The target is a YpoC-like domain-containing protein from Bacillaceae.

Target sequence: MAKRSEEISRLLEEWENIKNHLNQLFQERDTKNASKWMEKGIGLFEQFLLWTNEGALTPNDSIPNHQLTYKPVNIDERLAFIKARPALYHSYRQLSELMVEQEKLFAKKNIVKKNV

Starting nanobody, numbered sequentially along the chain: EVQLVESGGGLVQAGGSLRLFCAASWFTIRHWMMAWLRQAPGKRREWVATILFRGIAEYADSVRDRFTISRDNAKNTVSLQMNSLKPEDTAIYFCAAIGLALSPDTGYLVPDVHWGQGTQVTVSS

Here is the predicted structure of the unmutated complex.
Amino acid sequence: MAKRSEEISRLLEEWENIKNHLNQLFQERDTKNASKWMEKGIGLFEQFLLWTNEGALTPNDSIPNHQLTYKPVNIDERLAFIKARPALYHSYRQLSELMVEQEKLFAKKNIVKKNV
Amino acid sequence: EVQLVESGGGLVQAGGSLRLFCAASWFTIRHWMMAWLRQAPGKRREWVATILFRGIAEYADSVRDRFTISRDNAKNTVSLQMNSLKPEDTAIYFCAAIGLALSPDTGYLVPDVHWGQGTQVTVSS
């Protein structure tokens, strides 16, 4: 019996909460706490990336990006930059873009694949 | 079981407008990405529009600026406002819900896509 996809909604709601905190933290220039919340956001993105590529609900290890069928353009370079500089506002903007890009890829994959 | 039911189709003159609705039962659309597709007679099903959880919408080039997809999580409905209709918009319009399901046998997530039965839109020239 398959569970419905409430995990995606829960993950994306948690991401919205993280964004609200990050917006405030970057406005206050609180880079220490911004880095902590960015680490949470990076984790959510990696979890979403895995889930939308038929991965396990609770992965044991990081999955190499080259094994992912549906991924944002230049994901390796973009994610490496974000992880190296999590307290930069630019890293936050890039992470936000990655989340939206992955949502769009997931939707397109499943709509086109079911075009019968 | 998950059900999607489209409504609002009909006959309209070119240049007119229609608003389609998709009502969901047995699940909350808040947890799903939603889409509209259409199939004209003798043609393959064509993507029209997609709306993400937070209202980000994408459109096929052929309908951009004329159609607007919206979601109403409180009413558990998705709508498609279709303006400036053309005869080539004539088709059966289908609502789809896109998500993930967890396979209890494997522990992996798999795509979970559900379709409505469709509603006819006919645009006379």

All structures and binding effects here are predictions, not measurements, and may be mistaken.

Problem: Leu52, in the binder's CDR2 loop, rests against target Glu103 and Lys104. What does p.Leu52Asp do?

Solution: Predicted affinity is far lower, so the starting design remains the parent. The variant cannot be placed reliably on the target. Aspartate probably gives up useful nonpolar packing while bringing a negative charge close to Glu103.

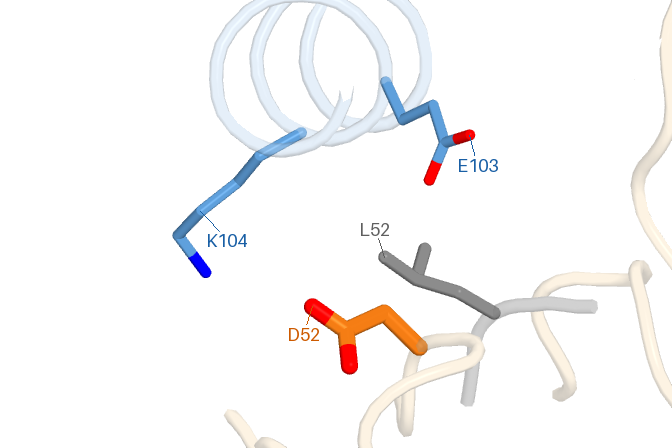
The p.Leu52Asp site, with the old side chain in gray, the new one in orange, and target Glu103 and Lys104 in blue. Throughout, dashed lines are the polar contacts of just the one model drawn; the discussion ignores those that don't recur across predictions.

Problem: Met33 in CDR1 touches target Glu103, Phe106 and Ala107. How does p.Met33Ile fare?

Solution: This variant is a much better predicted binder and becomes the parent. Ile33 keeps the Phe106 and Ala107 contacts, and its shorter, stiffer side chain may fit this helix face more neatly. The contacts alone do not explain the gain, since several disappear, including a salt bridge from binder Arg54 to target Glu16.

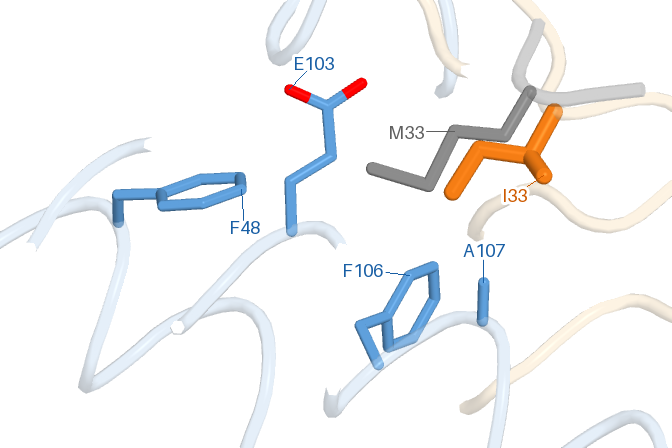
The p.Met33Ile mutation beside target Phe48, Glu103, Phe106 and Ala107.

Problem: In CDR3, Ile98 lies against target Phe106, Asn110 and Ile111, while Val110 meets target Met1. What happens with p.Ile98Leu and p.Val110Pro together?

Solution: The pair is predicted to be strongly damaging and is dropped. Leu98 adds a contact with target Ala107, but Pro110 has no stable partner, and the binder shifts on the target. Proline's restricted backbone could distort the loop, though either mutation may be responsible.

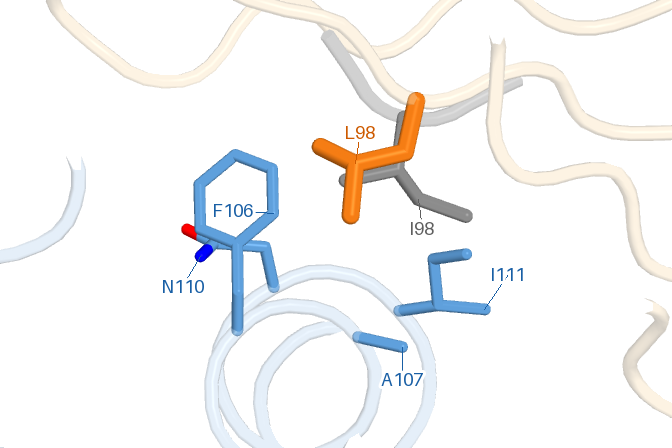
The p.Ile98Leu mutation with target Phe106, Ala107, Asn110 and Ile111.

Problem: Phe53 in CDR2 contacts target Ile8, Leu12 and Glu103, and its backbone hydrogen-bonds to Glu103. What is the effect of p.Phe53Ile?

Solution: Predicted affinity is higher, and the mutation is carried forward. Ile53 retains the hydrogen bond and the packing against Ile8 and Leu12, while binder Ile33 now reaches Glu103. A compact aliphatic side chain seems sufficient for this hydrophobic patch and may let its neighbours settle closer.

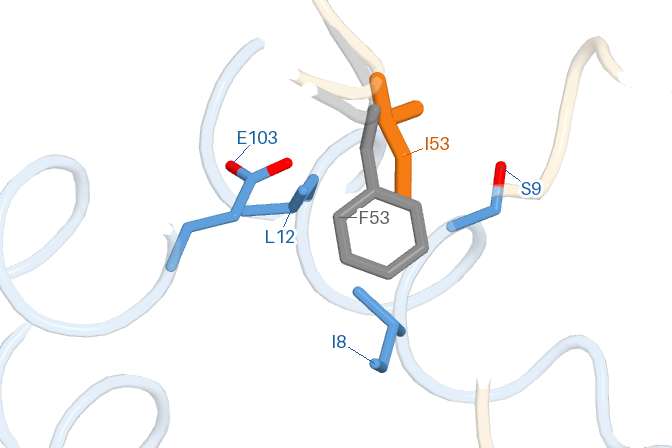
The p.Phe53Ile mutation near target Ile8, Ser9, Leu12 and Glu103.

Problem: Pro111 in CDR3 sits against target Glu54, Phe106 and Asn110. How does p.Pro111Val compare with the parent?

Solution: It is a far poorer predicted binder, so proline stays. Val111 keeps Phe106 and Asn110 but loses Glu54. Two backbone hydrogen bonds also vanish, from binder Leu100 to target Ser5 and from binder Leu102 to target Lys3. This suggests that the proline ring helps shape the whole loop.

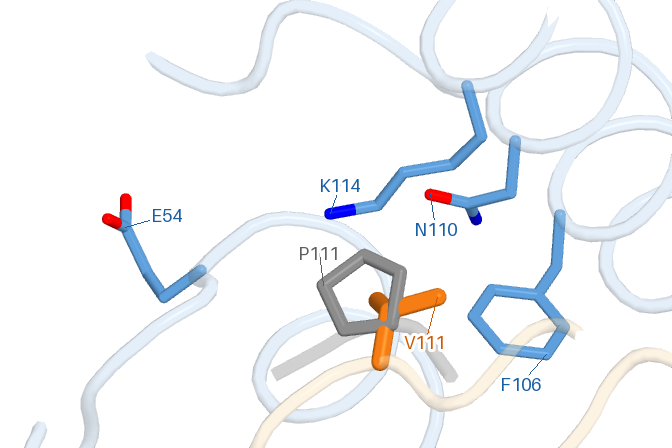
The p.Pro111Val mutation with target Glu54, Phe106, Asn110 and Lys114.

Problem: In CDR3, Gly99 grazes target Phe106, and Tyr108 covers target Gly55 and Ala56. What follows from p.Gly99Arg plus p.Tyr108Ala?

Solution: Predicted affinity is much lower, and neither is kept. Arg99 only brushes target Ser5 and Phe106, and Ala108 hardly reaches Gly55 and Leu57. The loop may need glycine's small size, or alanine may offer too little surface. This variant cannot separate the two.

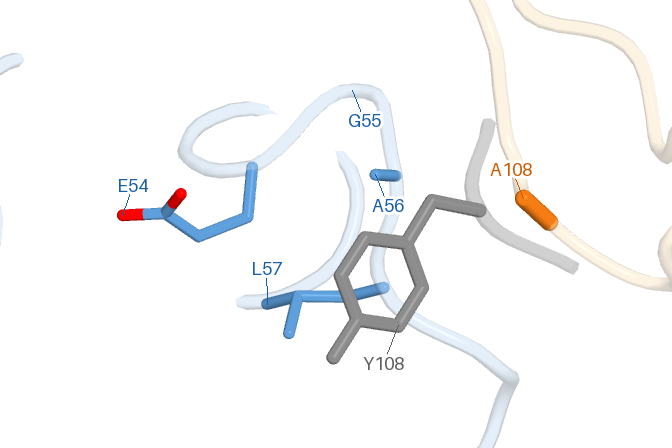
The p.Tyr108Ala mutation beside target Glu54, Gly55, Ala56 and Leu57.

Problem: Glu58 in CDR2 touches target Lys104 and forms a salt bridge with Lys108, while binder Tyr108 lies on target Gly55 and Ala56. What about p.Glu58Asp with p.Tyr108Gln?

Solution: The pair is predicted to be tolerated, without a gain, so the parent stands. Asp58 keeps Lys104 but loses the salt bridge, and Gln108 merely skims the target loop. Neither that bridge nor the aromatic ring appears essential.

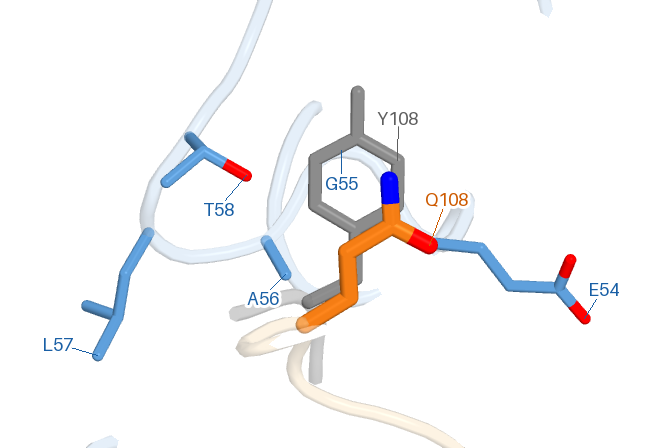
The p.Tyr108Gln mutation along the target loop from Glu54 to Thr58.

Problem: Trp32 in CDR1 leans on target Arg4, and binder Tyr108 on target Gly55 and Ala56. How do p.Trp32Tyr and p.Tyr108Arg fare together?

Solution: The combination is predicted to be advantageous and becomes the parent. Tyr32 makes no lasting contact, whereas Arg108 lies against target Glu54 and hydrogen-bonds to its backbone. A positively charged hydrogen bond donor plausibly suits this acidic spot, although the credit belongs to the pair.

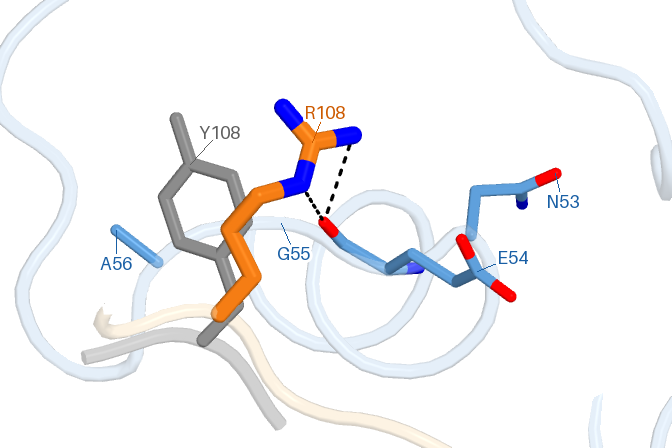
The p.Tyr108Arg mutation with target Asn53, Glu54, Gly55 and Ala56.

Problem: Binder Arg108 now touches target Glu54 and bonds to its backbone. What does p.Arg108His change?

Solution: Predicted affinity is about the same, and arginine stays. His108 preserves both interactions and adds packing against target Gly55 and Ala56. Because histidine is usually neutral, the hydrogen bond may matter more than the charge.

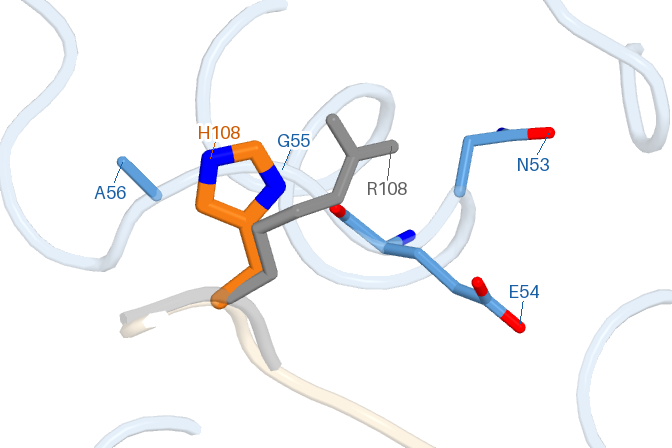
The p.Arg108His mutation with target Asn53, Glu54, Gly55 and Ala56.

Problem: Leu100 in CDR3 nestles against target Ile8 and Phe106 and pairs its backbone with that of Ser5. What is the result of p.Leu100Tyr?

Solution: The variant is a much poorer predicted binder and is set aside. Tyr100 keeps those contacts and even hydrogen-bonds to the backbone of target Thr52, but binder Leu109 loses its backbone bond to target Gly55. The larger ring may push the loop out of position, costing more than the new bond provides.

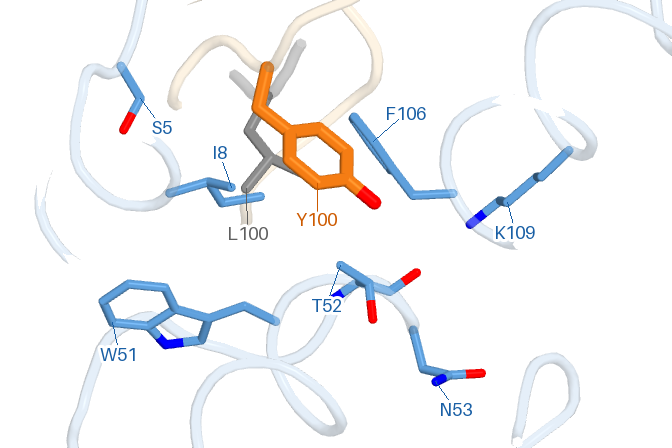
The p.Leu100Tyr mutation among target residues including Ser5, Ile8, Thr52 and Phe106.

Problem: Ile56 in CDR2 contacts target Val100. How does p.Ile56Leu behave?

Solution: It is predicted to be neutral and is not adopted. Leu56 makes only glancing contact with target Val100 and Lys104, so close packing here probably contributes little.

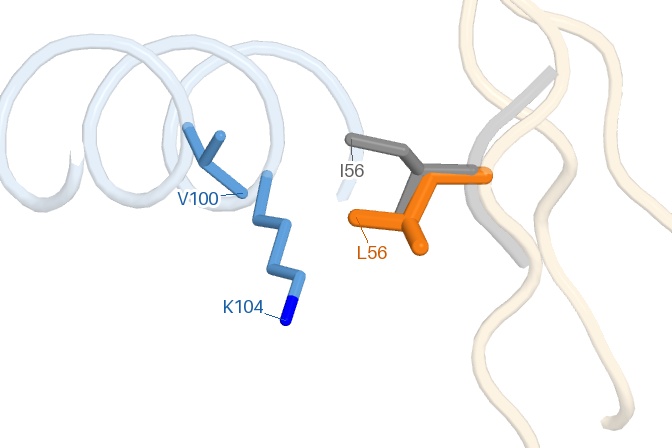
The p.Ile56Leu mutation near target Val100 and Lys104.

Problem: Arg30 in CDR1 lightly touches target Ser9. What happens when p.Arg30Glu reverses its charge?

Solution: Predicted affinity hardly moves, leaving the parent in place. Glu30 has the same faint contact with Ser9, and the position seems too peripheral for its charge to matter.

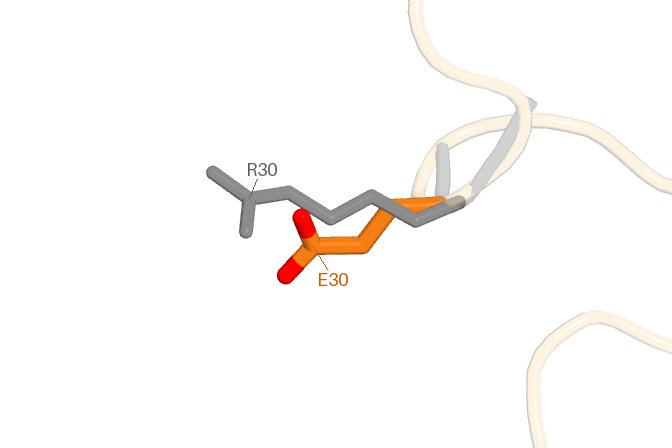
The p.Arg30Glu mutation, with no target residue near enough to be drawn.

Problem: Binder Leu52 meets target Glu103 and Lys104, and binder Ile98 meets target Phe106 and Ile111. What do p.Leu52Gly and p.Ile98Leu do together?

Solution: They are predicted to be damaging, and both are discarded. Gly52 scarcely reaches Glu103, while Leu98 adds target Ala107 and Asn110. Lost packing at position 52 would fit the aspartate result too. However, both variants carrying Leu98 fare worse, so it may share the blame.

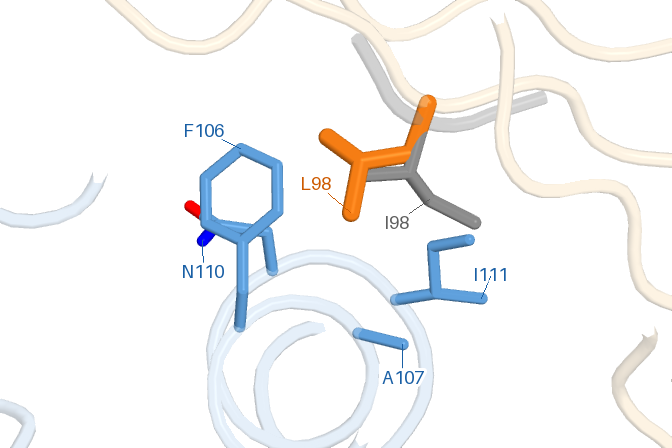
The p.Ile98Leu mutation against target Phe106, Ala107, Asn110 and Ile111.

Problem: Leu109 in CDR3 rests on target Trp51 and Leu57, with a backbone hydrogen bond to Gly55. How does p.Leu109Met compare?

Solution: It is an equivalent predicted binder, and leucine is retained. Met109 keeps all these interactions and also reaches target Glu7. Either hydrophobic side chain apparently fills the site.

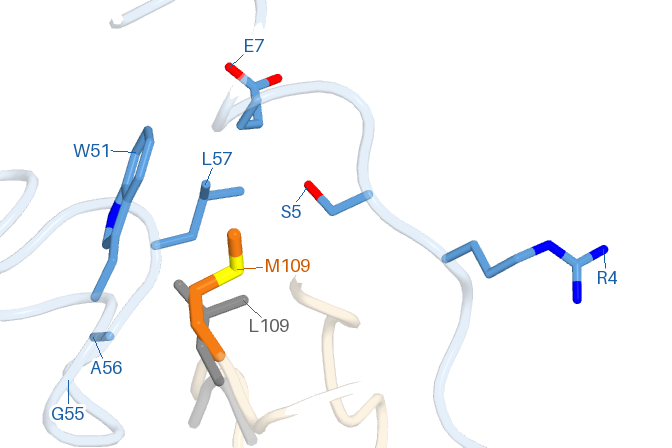
The p.Leu109Met mutation among target residues including Glu7, Trp51, Gly55 and Leu57.

Problem: Binder Glu58 touches target Lys104 and pairs with Lys108, while Ala101 in CDR3 contacts target Ala2. What comes of p.Glu58Tyr with p.Ala101Arg?

Solution: Predicted affinity is essentially unchanged, so neither is carried forward. Tyr58 still touches Lys104, and Arg101 still touches Ala2. The salt bridge again looks dispensable, though the two mutations could be offsetting each other.

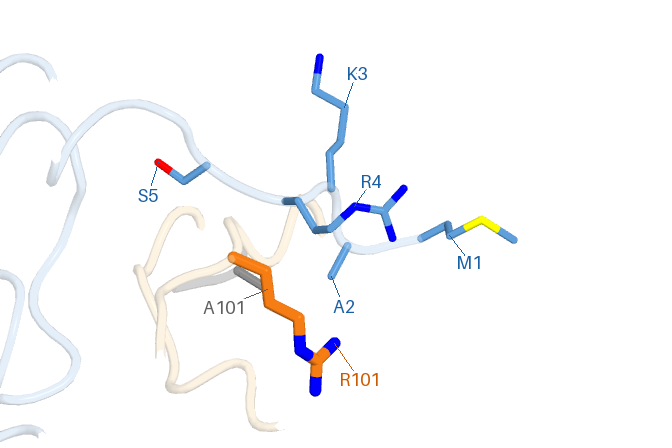
The p.Ala101Arg mutation beside target residues Met1 to Ser5.

The best design overall combines p.Trp32Tyr, p.Met33Ile, p.Phe53Ile and p.Tyr108Arg. It is a far better predicted binder than the start, with a confidently modelled interface.

Final sequence: EVQLVESGGGLVQAGGSLRLFCAASWFTIRHYIMAWLRQAPGKRREWVATILIRGIAEYADSVRDRFTISRDNAKNTVSLQMNSLKPEDTAIYFCAAIGLALSPDTGRLVPDVHWGQGTQVTVSS

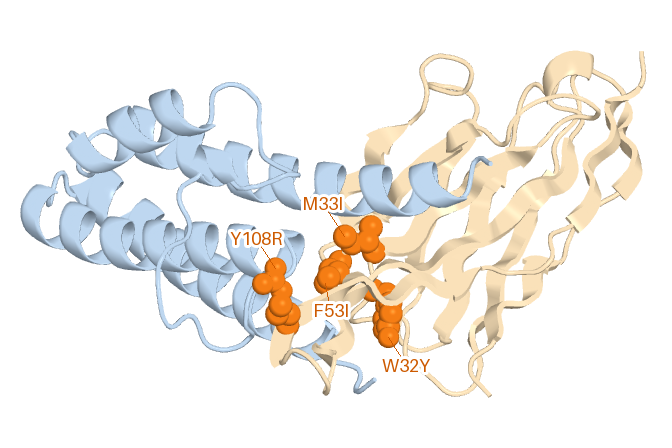
The final complex, with the target in pale blue, the binder in pale orange, and side chains that differ from the start as orange spheres.

Against this target, the predictions favor aliphatic side chains on the helices. Binder Ile33 and Leu52 cover the target surface around Glu103, Lys104 and Ala107. Binder Ile53 sits on target Ile8 and Leu12, and binder Ile98 and Leu100 share target Phe106.

They also favor a CDR3 that keeps its backbone hydrogen bonds to target Ser5 and Gly55. That points to leucine at binder position 100, leucine or methionine at 109, and proline at 111. At 108, arginine or histidine can donate a hydrogen bond to the backbone of target Glu54. Binder positions 30, 56, 58 and 101 appear more forgiving.

The single changes to avoid are aspartate at 52, tyrosine at 100 and valine at 111. The disfavored pairs are Arg99 with Ala108, and Leu98 with either Gly52 or Pro110. Overall, a close fit and an intact loop shape seem to matter more for predicted affinity than extra contacts.